Q: What is the target, and where does the binder sit on it?

A: It is a beta-lactamase-related domain-containing protein from Burkholderiaceae, possibly just one domain of it. The binder, a nanobody, is modelled against a site made of a helix face, strands and loops. Every structure and outcome here is a computer prediction, and real binding may differ.

Q: The target sequence is: MKKRRISPEEFISKVNAELPRMPGYVHGMCVFLYPDGVDAAYASGYDVHPKSALTRGVVGYAASQVLFYFDVNPQISRVP

The starting nanobody is: QVQLQESGGGLVQAGGSLRLSCAASGRTSSIFSMGWFRQAPGKEREFVAAVRWPDDDTYYADSVKGRFTISRDNAKNTVFLQMNSLKPEDTAVYYCAGRRSIHLSSDVERYNYWGKGTQVTVSS

Folding the sequences together gives this model.
């Protein structure tokens, strides 16, 4: 099955839209292109806010929902 | 490219209200906070209010607290400034601005995108 391709910016937008539906979501959780404030053409990854294990877990759920339907091109990974 | 377009400026009597809108278009997924600045004749551009996308946290200049409310419509990439209890000293050109950063700032130099401005004139 062929997944639709989306940009890193579209990925971030879709993950942020999914977050409020995820178990453990707390208002203010988000993802953003890394480094913070970077132009998308120069992003090296994406990061979570607030930086915590809880946020990373909730983001993991949201990102999995998005990646079920979409391939991200160019590839982008969450920063450690 | 990001384009910011203000609307809602005009002439209003002191004590009145006005609602400014700023519509963002283009690659708007890169904007994580937006704000309003204003510039009166002969003065430097000054911070009014800002809101950030993730949690709608807000920050206001002391001169407008309690009178102005910034808000955002995420579905339409639009930011609003509700201005109540307007005073002649609120007369200025109001500029919408956007940042790629998720952090709020009152520093004009930290904003990446700017609108062309809309005039607000408050008469006695």
């Amino acid at each position: 099955m062929k997944k639709r391709r989306i940009s890193p910016e579209e990925f971030i937008s879709k993950v942020n839209a999914e977050l409020p539906r995820m178990p453990g979501y707390v208002h203010g959780m988000c993802v953003f292109l890394y480094p913070d404030g970077v132009d998308a053409a120069y992003a090296s990854g994406y990061d979570v806010h607030p930086k915590s294990a809880l946020t990373r877990g909730v983001v993991g759920y949201a990102a999995s929902q998005v990646l079920f339907y979409f391939d991200v091109n160019p590839q982008i990974s969450r920063v450690p | 490219q990001v384009q910011l377009q203000e609307s809602g400026g005009g002439l209003v009597q002191a004590g009145g209200s006005l609602r400014l809108s700023c519509a963002a278009s283009g690659r708007t997924s890169s904007i994580f906070s937006m704000g309003w600045f204003r510039q009166a004749p002969g003065k430097e551009r000054e911070f009014v209010a800002a809101v950030r996308w993730p949690d709608d946290d807000t920050y206001y200049a002391d001169s407008v607290k309690g009178r102005f409310t910034i808000s955002r419509d995420n579905a339409k990439n639009t930011v609003f400034l509700q201005m109540n209890s307007l005073k002649p000293e609120d007369t200025a050109v109001y500029y919408c601005a956007g940042r790629r950063s998720i952090h709020l700032s009152s520093d004009v130099e930290r904003y990446n995108y700017w609108g062309k401005g809309t005039q607000v004139t408050v008469s006695s």

Which residues make up the site?

A: The target offers Glu9, Ile12, Ser13 and Asn16 in helix; Cys30, Val31, Phe32 and His49 in strands; and His27, Gly28 and Asp36 through Ala40 in loops. Numbering runs sequentially along each chain, with no antibody scheme. Each design is compared with the parent sequence, meaning the best one so far.

Q: What happens when the nanobody takes D57S in CDR2 and H103E in CDR3?

A: The modelled interface improves, and both replacements enter the parent sequence. Position 57 has no stable contact before or after. His103 grazes the target's Asp36, and Glu103 puts a like charge beside it, which hardly explains a gain. Elsewhere, the binder's Pro54 settles against target Gly28 and its Arg100 gains packing and a hydrogen bond at target Val38, while its Asp55 largely lets go of target His27 and Gly28. These shifts may help, but neither replacement can be credited alone.

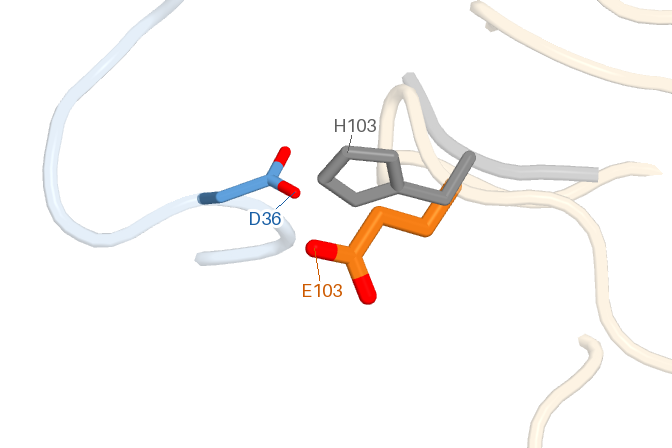
H103E is shown by the target's Asp36, with the old side chain gray, the new one orange and target residues blue. Dashes in these pictures mark polar contacts in a single prediction; the text counts only contacts that most of the models share.

Q: How about S29G in CDR1 with P54G in CDR2?

A: This design scores below the parent sequence. Ser29 rests on the target's Ser13, while Pro54 lies against its Gly28 and Cys30 and shares a backbone hydrogen bond with Gly28. With the glycines, the model cannot place the nanobody reliably. Lost contact surface and looser loops are plausible causes.

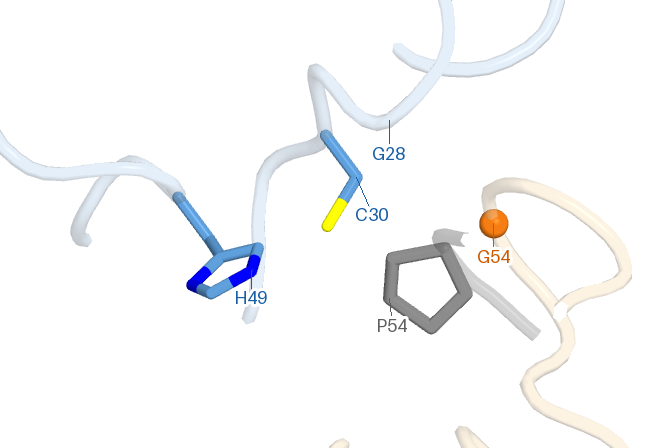
P54G is shown with target Gly28, Cys30 and His49.

Q: And P54G together with D55E?

A: The pair is predicted to weaken binding. The proline ring again disappears from the target's Gly28 and Cys30, while the replaced Asp55 only brushes target His27 and Gly28. No dependable binding mode emerges. Sharing P54G with the previous design casts suspicion on that replacement without isolating it.

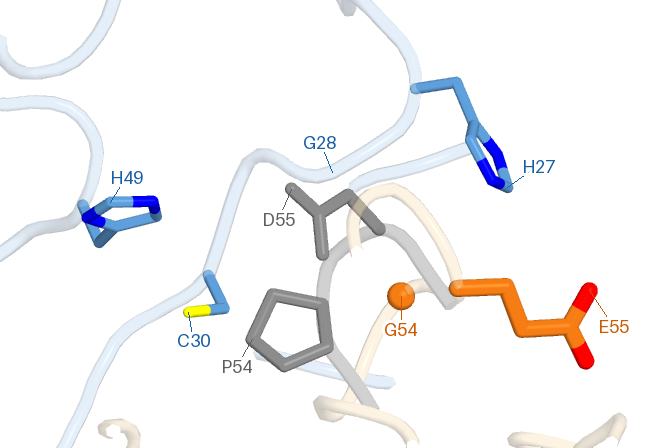
P54G and D55E are shown with target His27, Gly28, Cys30 and His49.

Q: What do F32I in CDR1 and S101H in CDR3 do?

A: The modelled interface deteriorates. In the parent sequence, the binder's Phe32 nestles against the target's Ile12 and Phe32, and its Ser101 hydrogen-bonds to target Asp36. The new complex is too uncertain to read. Either losing the aromatic ring or enlarging the serine could be responsible.

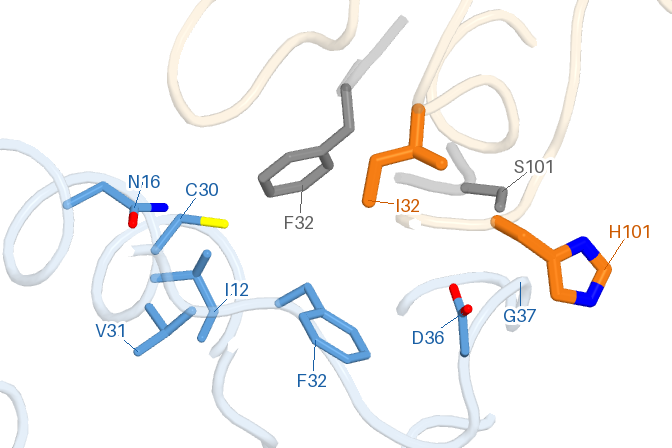
F32I and S101H are shown with target Ile12, Asn16, Cys30, Val31, Phe32, Asp36 and Gly37.

Q: What about F32V alone?

A: It scores far below the parent sequence, with no trustworthy placement on the target. Valine is also hydrophobic, so that property alone seems insufficient. The reach and flat face of phenylalanine probably let it cover the target's Ile12 and Phe32.

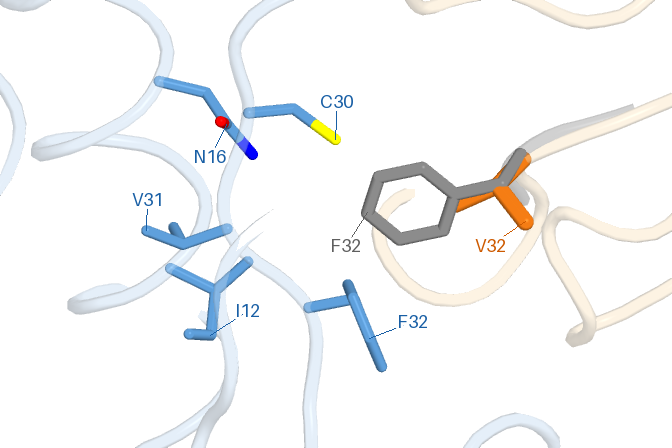
F32V is shown with target Ile12, Asn16, Cys30, Val31 and Phe32.

Q: How does P54Y with S101K fare?

A: Predicted binding weakens. Pro54, against the target's Gly28 and Cys30, and Ser101, bonded to its Asp36, both give way to much larger residues, and the model settles on no convincing arrangement. Crowding at either position could explain it.

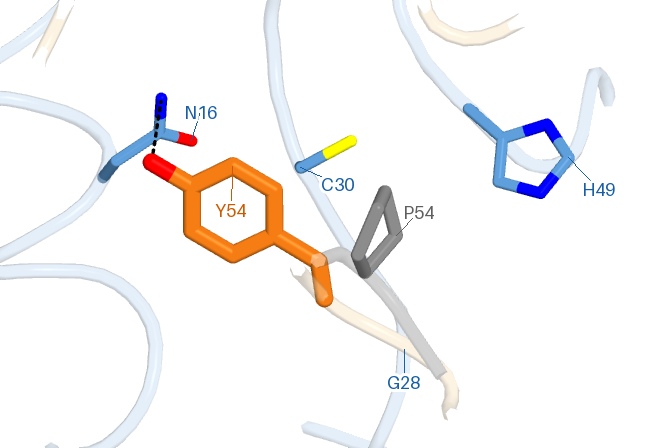
P54Y is shown with target Asn16, Gly28, Cys30 and His49.

Q: What does R52K do in CDR2?

A: The design scores about level with the parent sequence, so arginine stays. Arg52 hydrogen-bonds to the target's His49, whereas the shorter lysine keeps the charge but finds no lasting partner. That bond appears to contribute little.

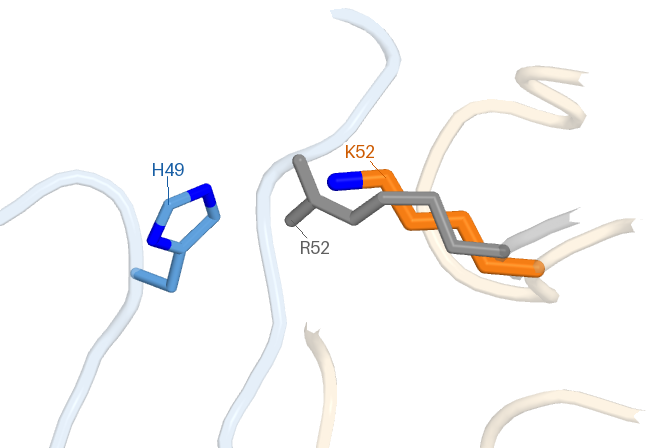
R52K is shown with target His49.

Q: And W53L in CDR2 with S106D in CDR3?

A: Together they are predicted to strengthen binding, and both are carried forward. Neither position holds a consistent contact in the parent sequence or the new design. The binder's Asp56 gains a hydrogen bond to target His27, while its Arg100 loses the one to the target's Val38 backbone. The benefit may come indirectly through loop shape, but the contacts do not settle it.

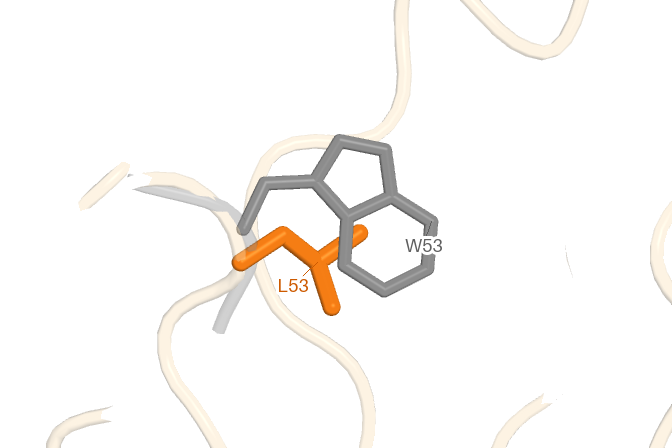
W53L is shown with no target residue near enough to draw.

Q: What follows from S30I in CDR1?

A: The modelled interface improves, and Ile30 joins the parent sequence. Serine only skims the target's Glu9, whereas isoleucine packs against it. Glutamate has a nonpolar stem beneath its charged tip, which may suit a larger hydrocarbon neighbor. The binder's Arg100 also regains its hydrogen bond to the target's Val38 backbone.

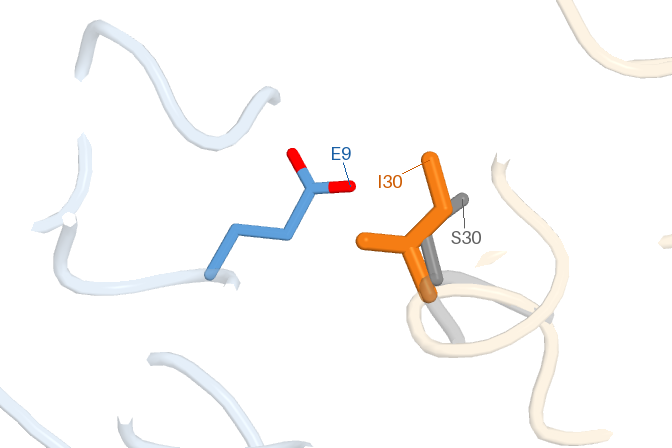
S30I is shown with target Glu9.

Q: What about F32Q with I102V in CDR3?

A: This design falls far below the parent sequence. The binder's Phe32 contacts target Ile12, Val31 and Phe32. Its Ile102 contacts target Phe32, Asp36 and His49, with a backbone hydrogen bond to Asp36. With a polar residue at one position and a smaller one at the other, no credible complex is found. The result fits a need for the aromatic ring, though valine's share is unknown.

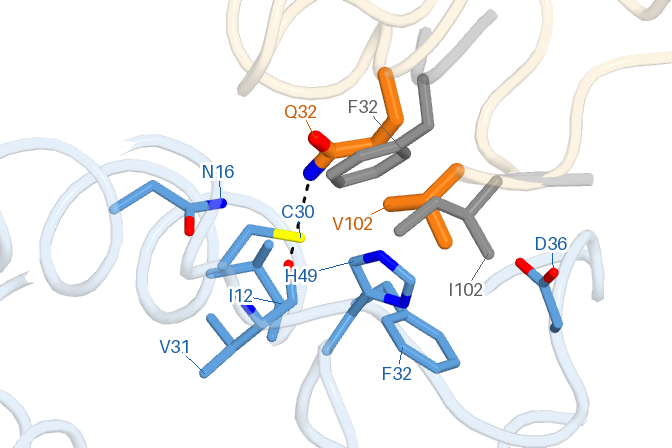
I102V and F32Q are shown with target Ile12, Asn16, Cys30, Val31, Phe32, Asp36 and His49.

Q: What does E103R do?

A: Predicted binding is essentially unchanged, and Glu103 remains. The replacement removes the like charge beside the target's Asp36, but arginine makes only glancing contact and no salt bridge. Charge seems to matter little at this position.

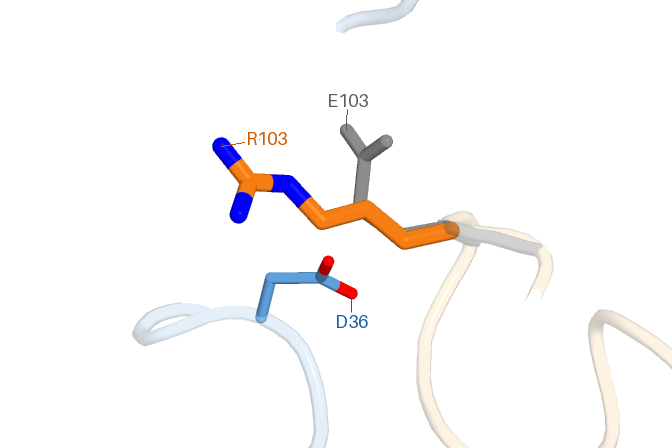
E103R is shown with target Asp36.

Q: And R100Y, also in CDR3?

A: The modelled interface deteriorates. Arg100 lies along the target's Gly37, Val38 and Asp39 and hydrogen-bonds to the backbone of Gly37 and Val38. Tyrosine still leans on Gly37 and Asp39 but loses those bonds and the Val38 contact. Arginine's long, flexible chain and hydrogen-bond donors probably suit this loop better than a rigid ring.

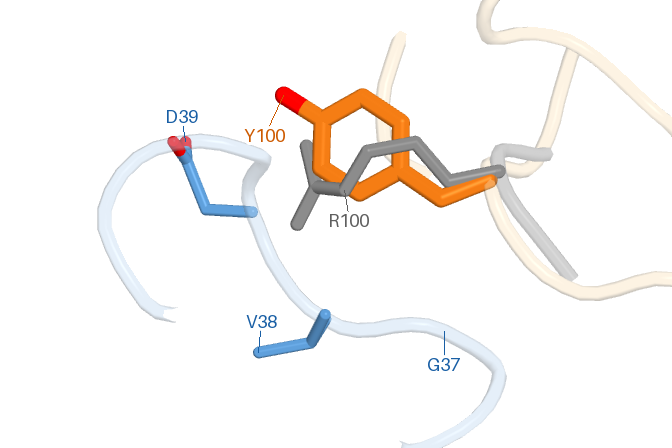
R100Y is shown with target Gly37, Val38 and Asp39.

Q: How does D55Y with I102Y compare?

A: It is predicted to weaken binding greatly. Asp55 sits at the fringe of the target's His27, Gly28 and His49, while Ile102 fits against its Phe32, Asp36 and His49. With the tyrosines, the nanobody's position becomes unreliable. The rings may be too bulky, but their effects cannot be separated.

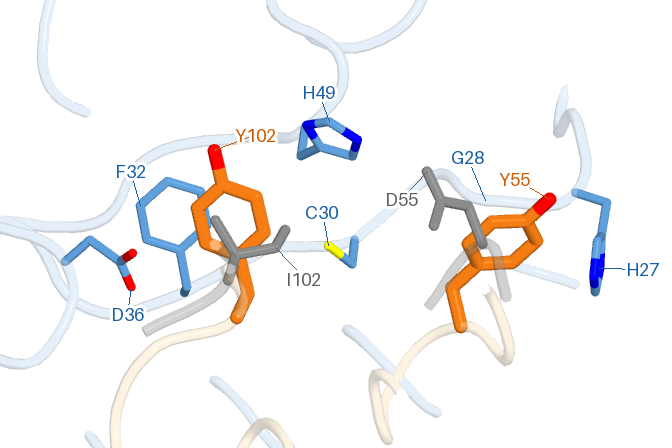
I102Y and D55Y are shown with target His27, Gly28, Cys30, Phe32, Asp36 and His49.

Q: What about I102L alone?

A: It scores roughly the same as the parent sequence, which keeps isoleucine. Leucine preserves the contacts with target Phe32 and His49 and the backbone hydrogen bond to Asp36, trading packing on Asp36 for Cys30. Elsewhere, the binder's Phe32 leaves target Val31, its Arg100 loses the bond to Val38, and its Glu103 moves away from Asp36. An aliphatic side chain of equal size apparently serves about as well.

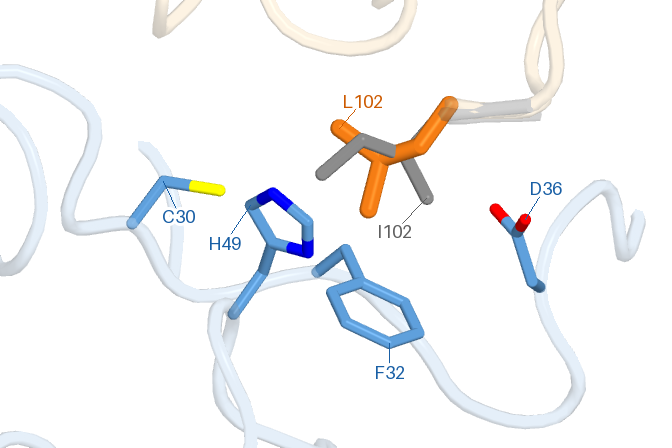
I102L is shown with target Cys30, Phe32, Asp36 and His49.

Q: What happens with S101R?

A: The modelled interface deteriorates sharply. Ser101 hydrogen-bonds to the target's Asp36, and although arginine could in principle pair with that aspartate, the model finds no reliable fit. There is probably room only for a small side chain, consistent with the designs carrying histidine or lysine here.

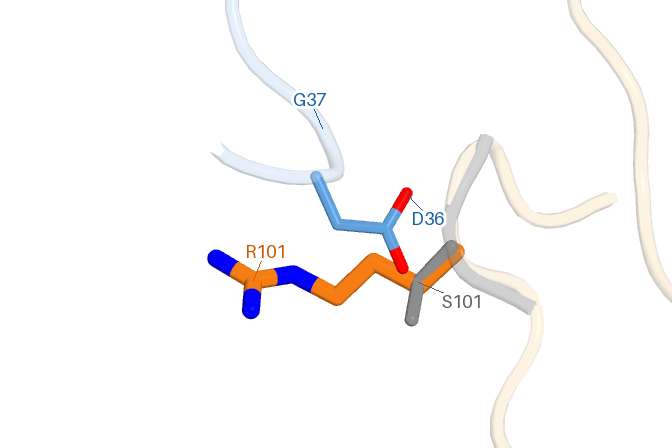
S101R is shown with target Asp36 and Gly37.

Q: And S33T in CDR1 with D56G in CDR2?

A: This design scores above the parent sequence, and both replacements are kept. Position 33 has no persistent contact either way, and Gly56 gives up the aspartate's hydrogen bond to target His27. Meanwhile, the binder's Phe32 extends its packing to target Cys30. Better seating of that ring may outweigh the lost bond, though which replacement helps is unresolved.

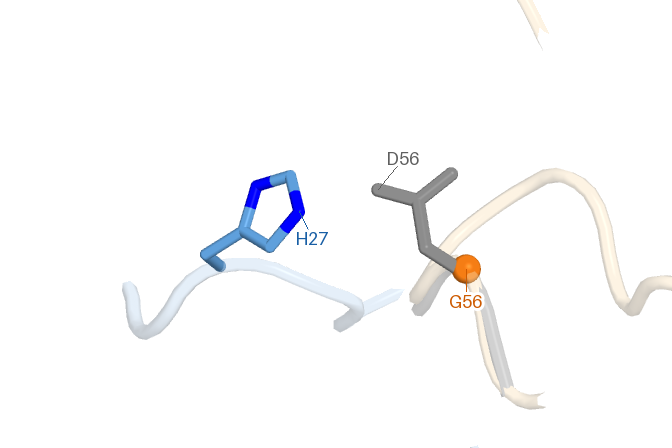
D56G is shown with target His27.

Q: Which design is best overall?

A: That last one, carrying S30I, S33T, W53L, D56G, D57S, H103E and S106D. It scores far above the start, and its interface is predicted with confidence. Its sequence is: QVQLQESGGGLVQAGGSLRLSCAASGRTSIIFTMGWFRQAPGKEREFVAAVRLPDGSTYYADSVKGRFTISRDNAKNTVFLQMNSLKPEDTAVYYCAGRRSIELSDDVERYNYWGKGTQVTVSS

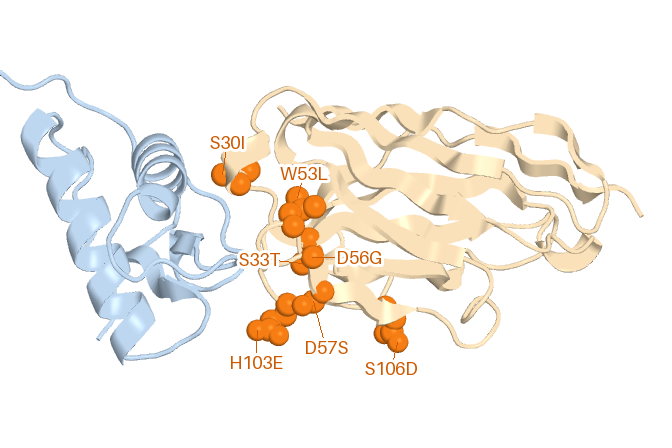
The whole final complex is shown with the target pale blue, the binder pale orange and side chains that differ from the start as orange spheres.

Q: What does this target want from a binder?

A: The predictions favor phenylalanine at binder position 32, covering the target's Ile12, Cys30, Val31 and Phe32. In CDR3 they favor arginine at 100 for the target's Gly37 and Val38 backbone, a small hydrogen-bonding serine at 101 for its Asp36, and isoleucine or leucine at 102 against its Phe32 and His49.

Along the target's helix, they favor the hydrophobic bulk of isoleucine at binder position 30 against Glu9. The binder's Arg27 also forms a salt bridge to Glu9, though that position is never varied. Pro54 looks worth keeping against target Gly28 and Cys30, but it is only ever replaced alongside another residue. Binder positions 52 and 103 appear more forgiving.

The predictions argue against shrinking the binder's Phe32, enlarging its Ser101 or trading its Arg100 for tyrosine. They also suggest not counting on a positive charge to help merely because the target's Asp36 is nearby.